# Point mutations in a minibinder against a Paenibacillaceae regulator

Target, a regulator protein from Paenibacillaceae: MARLLIVDDAAFTRRMLTDMLSGQHEICGEASNGLEAIEQYKRLKPDIVTMDITMPVMHGIEAMREILNYDEEAKVLILSAIGHRQKVLEAMQTGASDFVIKPFQKEQILDAVSRLV

Starting binder, 73 residues: SEEDRVIARLMELYNRLLAGDASVFQQLRDLADRYRDDPEIYELVSSFYDVIEEYGRENNPELYREAQRVRNQ

The site centers on a helical stretch of the target carrying nonpolar A11, F12 and M16 and charged R15 and D19, with A10, K102 and P103 in nearby loops. The binder meets it with helices 1 and 3. All structures and binding outcomes here are computed, and none has experimental support. Each variant is compared with the working design, the best design up to that point.

## I7E

If I7E is applied to the binder, predicted binding falls sharply. I7, in helix 1, rests against target R15, whereas the glutamate variant cannot be placed reliably on the target. Glutamate could in principle pair with arginine, so the result suggests that nonpolar packing matters more here than complementary charge. I7 stays.

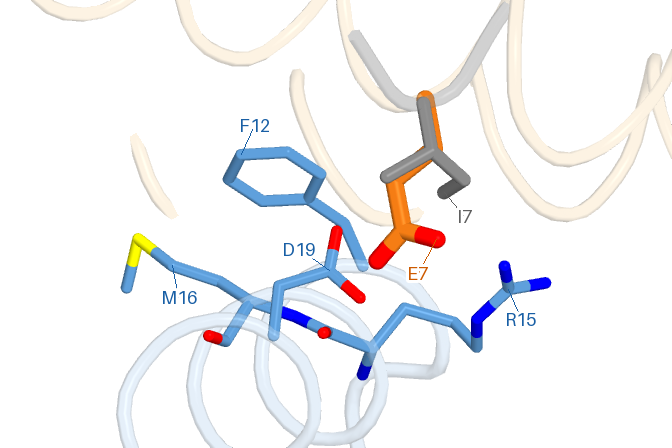
I7E laid onto the earlier design's pose, with the old side chain gray, the new one orange and target F12, R15, M16 and D19 blue. Here and below, any dashes link polar atoms that lie close in one sampled model; the text goes by what most predictions agree on, which may be fewer bonds.

## F48A

F48A is evaluated for its effect on binding, and the prediction is strongly favorable. Both phenylalanine and alanine at this helix 3 position touch target F12. With alanine, binder V51 also reaches F12, while binder S47 stops packing against target A11 and binder E54 loses its salt bridge to target K102. Removing the bulky ring probably lets F12 settle more comfortably against the binder. F48A enters the working design.

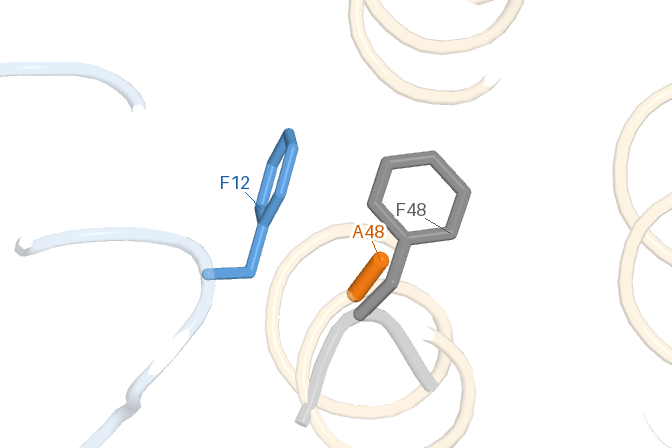
F48A beside target F12.

## I7D

Carrying I7D, the binder is predicted to bind far worse than the working design. The isoleucine's contact with target R15 gives way to an uncertain binding arrangement. Aspartate is short and charged, and like glutamate it is probably a poor partner for the aliphatic stem of the arginine. The mutation is dropped.

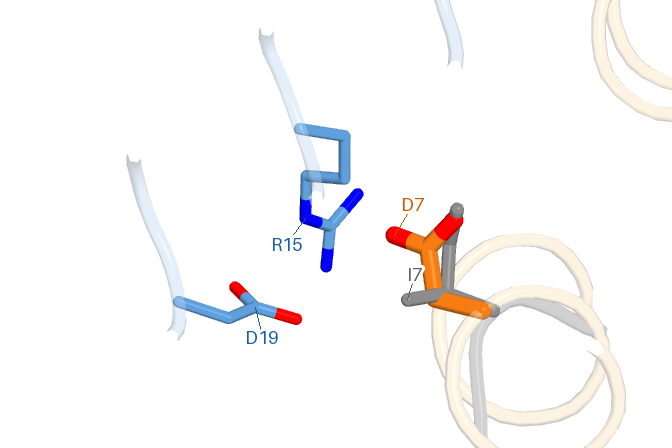
I7D superimposed on the earlier design's pose, with target R15 and D19.

## M11G

The computed binding outlook for M11G is negative. In the working design, M11 of helix 1 lies against target F12, while glycine keeps no consistent contact with the target. The loss plausibly reflects missing nonpolar surface, and the flexibility of glycine may also weaken the helix. M11 is retained.

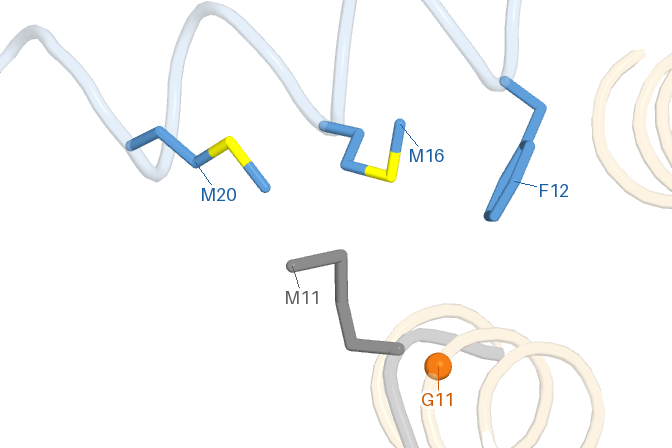
M11G with target F12, M16 and M20.

## L10F

Per the model, L10F probably impairs recognition of the target severely. L10, in helix 1, contacts target F12, but with phenylalanine no dependable complex emerges. Both side chains are hydrophobic, which points to shape as the cause: a rigid ring may not fit the space that leucine fills. The working design is unchanged.

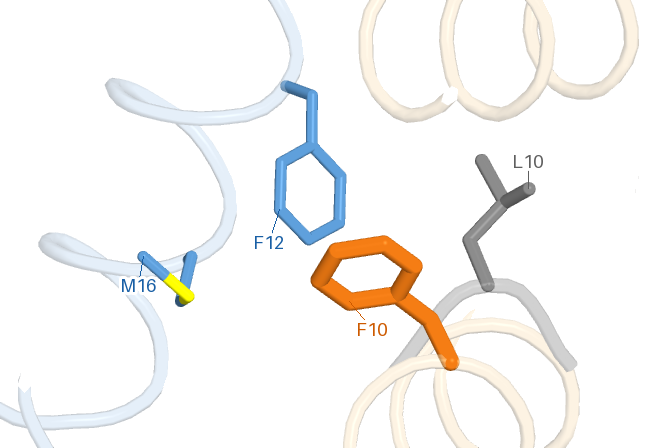
L10F near target F12 and M16.

## S47V

The predicted outcome for S47V, relative to the working design, is a large loss. S47, in helix 3, touches target A10 and hydrogen-bonds to the backbone of target F12. The valine variant has no well-defined docking position. Valine lacks a hydroxyl and adds bulk, either of which could spoil a close approach to the target's main chain. S47 stays.

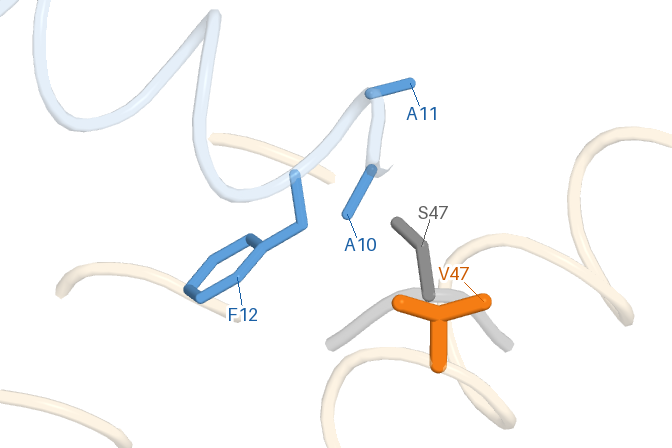
S47V with target A10, A11 and F12.

## E58M

If E58M is applied, binding is expected to stay about level. E58, in helix 3, only grazes target loop residues A81, I82 and H84. Methionine makes firmer contact with H84, but binder V51 no longer packs against target F12. The two changes may offset each other, and the mutation is not carried forward.

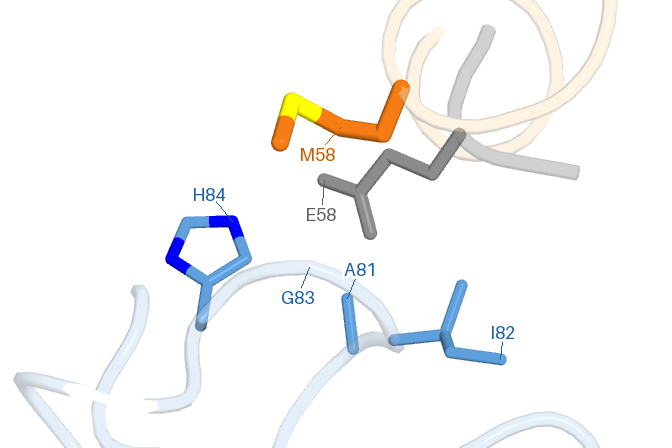
E58M beside target A81, I82, G83 and H84.

## L44M

L44M is assessed for its effect on binding, and the computed call is neutral. L44, in helix 3, contacts target A11, and methionine extends this to F12 and R15. Binder Y14 gains a hydrogen bond to the backbone of target F104, and binder S47 gains one to that of target A11, along with packing against F12. Binder E43 loses its contact with A11. The added contacts bring no evident benefit, and L44 is kept.

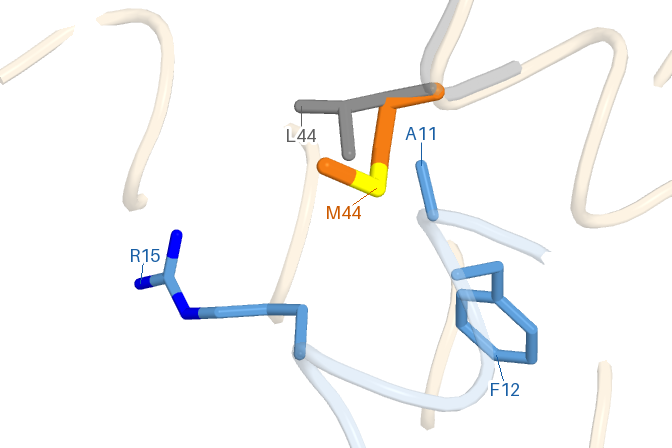
L44M with target A11, F12 and R15.

## V51Y

With V51Y, the binder is modelled as binding far worse than the working design. V51, in helix 3, touches target F12, while tyrosine also reaches target M16 and K102. Binder Y14 gains a hydrogen bond to the target F104 backbone, and binder E43 parts from target A11. These contacts do not explain so large a loss, although crowding or burial of the tyrosine hydroxyl might. V51 stays.

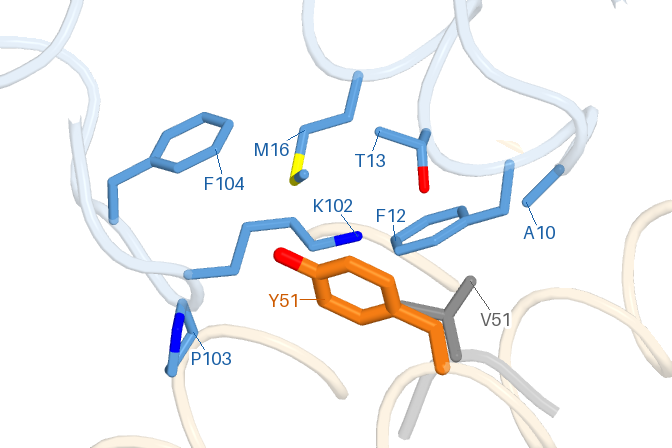
V51Y among target residues including F12, M16, K102 and F104.

## L10I

For L10I, the predicted outlook is negative. Isoleucine keeps the leucine's contact with target F12, but binder V51 loses its own contact with that ring. The two isomers are the same size, so branching closer to the backbone may be enough to disturb how F12 is seated. L10 is retained.

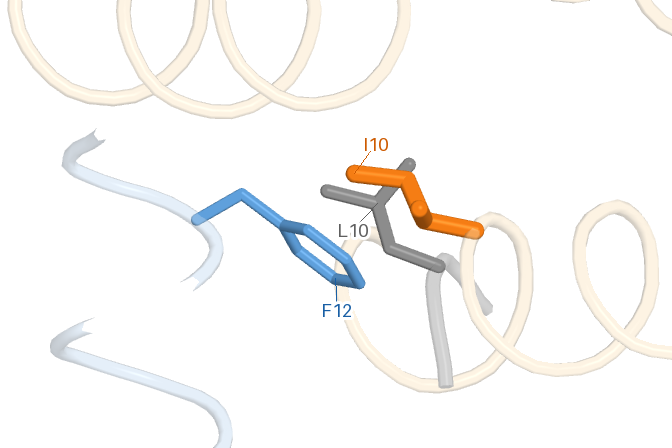
L10I beside target F12.

## I7N

According to the model, I7N probably does great harm to recognition of the target. Where isoleucine lies along target R15, asparagine leaves the binder without a trustworthy placement. Asparagine is uncharged, so negative charge alone is unlikely to account for the losses at this position. Reduced hydrophobic surface fits them better. The variant is set aside.

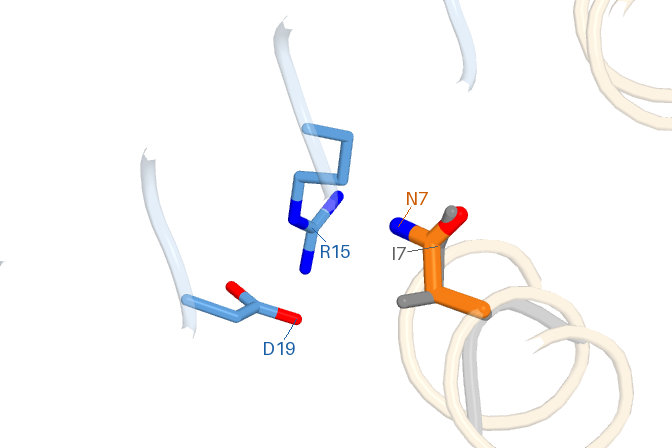
I7N overlaid on the earlier design's pose, with target R15 and D19.

## I7S

Against the working design, the computed outcome for I7S is a heavy loss. The isoleucine that meets target R15 is replaced by a small polar residue, and the geometry of the complex again becomes uncertain. Serine presumably offers too little nonpolar surface to hold this part of helix 1 against the target. It is not adopted.

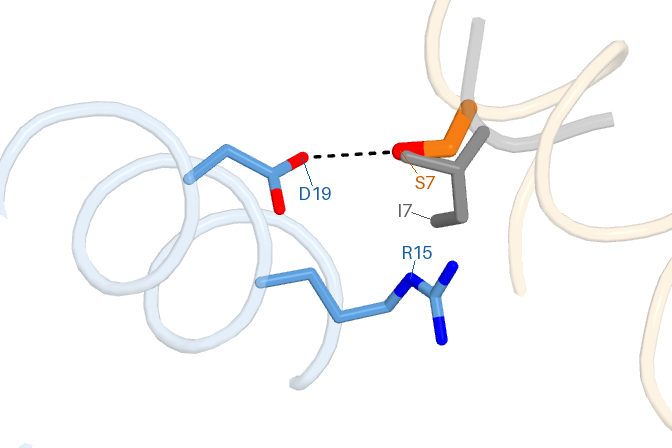
I7S near target R15 and D19.

## I7F

If I7F is introduced, predicted binding goes up. Isoleucine contacts only target R15, whereas phenylalanine spans target F12, R15, M16 and D19. On helix 3, binder L44 gains contact with F12, and binder S47 both packs against target A11 and hydrogen-bonds to its backbone. The broad ring appears to supply the hydrophobic surface that the polar replacements lack, covering successive turns of the target helix. I7F joins F48A in the working design.

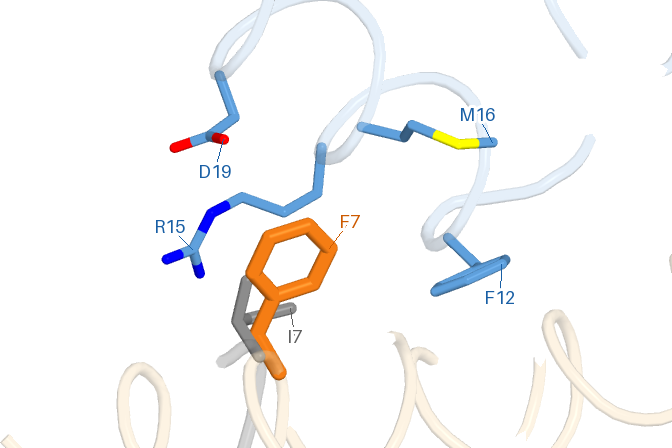
I7F with target F12, R15, M16 and D19.

## F7Q

F7Q is evaluated against the updated working design, and the prediction is strongly unfavorable. The ring's contacts with target F12, R15, M16 and D19 give way to a complex that cannot be modelled with confidence. Glutamine is fairly long but ends in a polar amide, suggesting that reach cannot substitute for a nonpolar face. F7 stays.

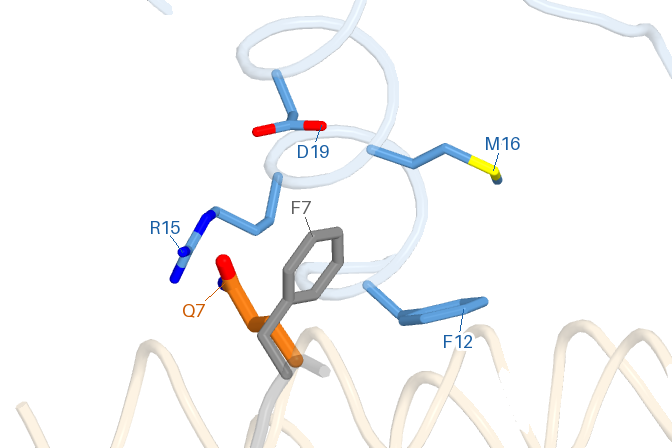
F7Q laid onto the earlier design's pose, with target F12, R15, M16 and D19.

## Y14H

Carrying Y14H, the binder is expected to bind much like the working design. Y14, in helix 1, touches target F12 and M16, and histidine keeps only the F12 contact. A smaller aromatic ring seems sufficient, implying that contact with M16 from this position adds little. Y14 is kept.

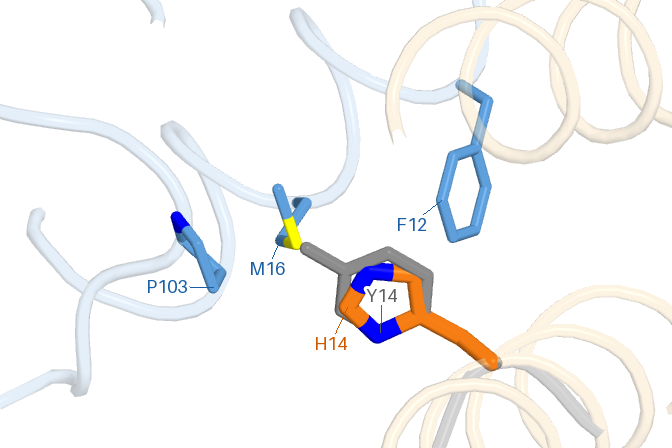
Y14H near target F12, M16 and P103.

## S47L

The modelled outlook for S47L is strongly negative. Serine sits against target A10 and A11 and hydrogen-bonds to the backbone of target A11 and F12, while leucine merely brushes A11 and F12. Binder Y14, E43 and L44 lose contact with target F12, A11 and R15, respectively, although Y14 gains a hydrogen bond to the target F104 backbone. As with valine, a larger side chain without a hydroxyl probably prevents a close fit. S47 is retained.

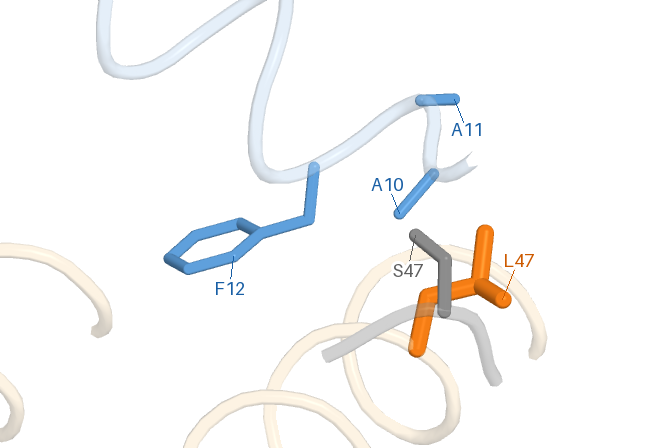
S47L with target A10, A11 and F12.

## L10F alongside F7

Per the model, L10F probably impairs recognition severely with F7 present as well. This time the phenylalanine is seen against target F12, just as leucine is, so the contacts do not account for the loss. Together with L10I, the result suggests a preference for the particular shape of leucine, which remains in place.

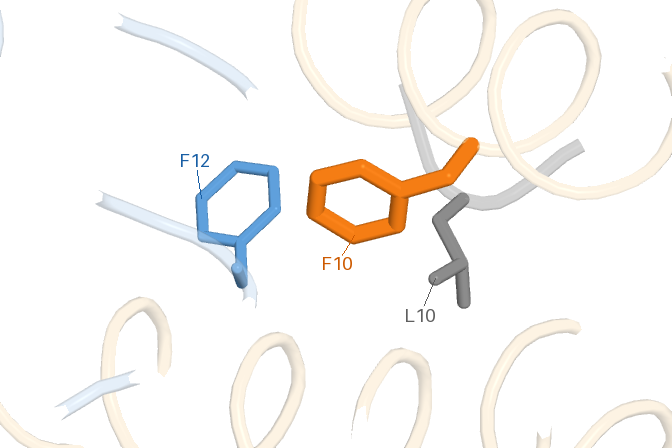
L10F beside target F12.

## Y55F

The predicted outcome for Y55F, compared with the working design, is a wash. Either ring at this helix 3 position rests on target P103. Aromatic faces commonly stack against proline, and the tyrosine hydroxyl appears dispensable. The mutation is not carried forward.

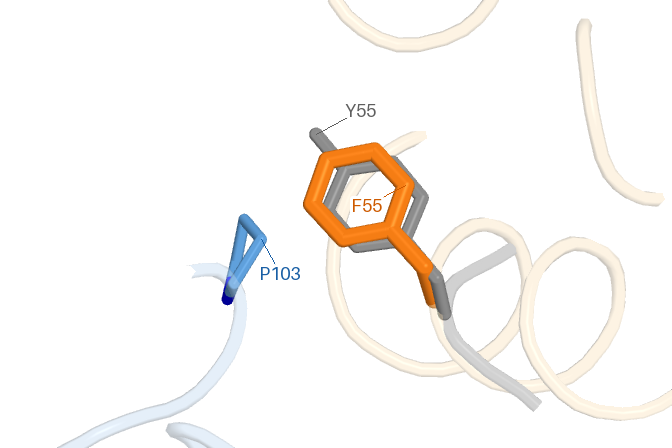
Y55F beside target P103.

## I52M

If I52M is applied, computed binding improves. I52, in helix 3, has no persistent contact with the target, whereas methionine reaches target F12. Binder E58 gains packing against target A81, and binder L44 loses contact with target R15. The longer, unbranched side chain probably fills space beside F12 that isoleucine cannot reach. I52M enters the working design.

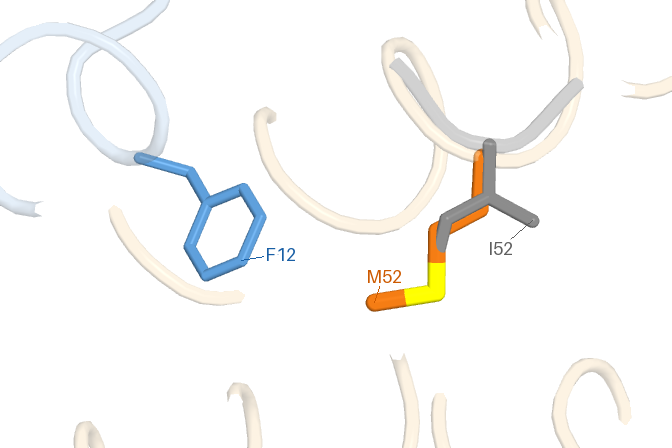
I52M beside target F12.

## The design carrying I7F, F48A and I52M

The best design in the series combines these mutations, and its predicted binding ranks far above that of the starting binder. Its interface is modelled with confidence.

Final sequence: SEEDRVFARLMELYNRLLAGDASVFQQLRDLADRYRDDPEIYELVSSAYDVMEEYGRENNPELYREAQRVRNQ

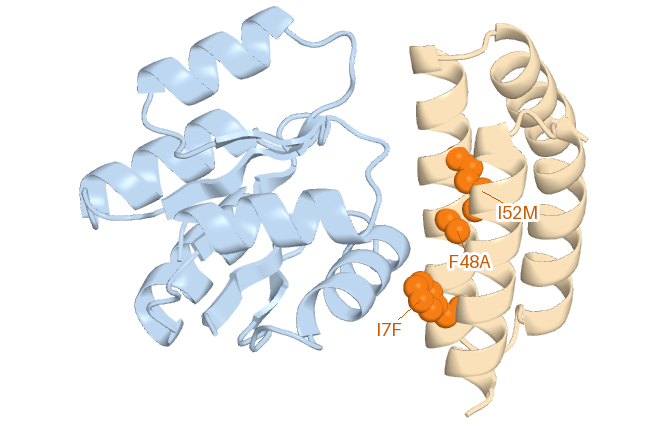
The whole final complex, with the target pale blue, the binder pale orange and the side chains that differ from the start as orange spheres.

## What the target wants from a binder

The predictions favor a fitted nonpolar pocket around target F12, lined by binder F7, L10, M11 and Y14 from helix 1 and L44, A48, V51 and M52 from helix 3. Among the residues compared, they prefer a broad hydrophobic ring at binder position 7, leucine at 10, methionine over glycine at 11, small alanine at 48, compact valine at 51 and long, flexible methionine at 52. At 47 they favor serine, which can approach the backbone of target A11 and F12 and hydrogen-bond to it.

Binder positions 14, 44, 55 and 58 each tolerate the one substitution examined. At the rim, binder E3 and D4 form salt bridges with target R15, and binder L18 and E43 touch target P103 and A11, respectively, but no variant tests these residues directly.

The predictions disfavor polar or charged residues at binder position 7, phenylalanine or isoleucine at 10, glycine at 11, larger aliphatic residues at 47, and bulky rings at 48 or 51. Additional contacts alone do not ensure better predicted binding, and the fit around target F12 appears to matter more.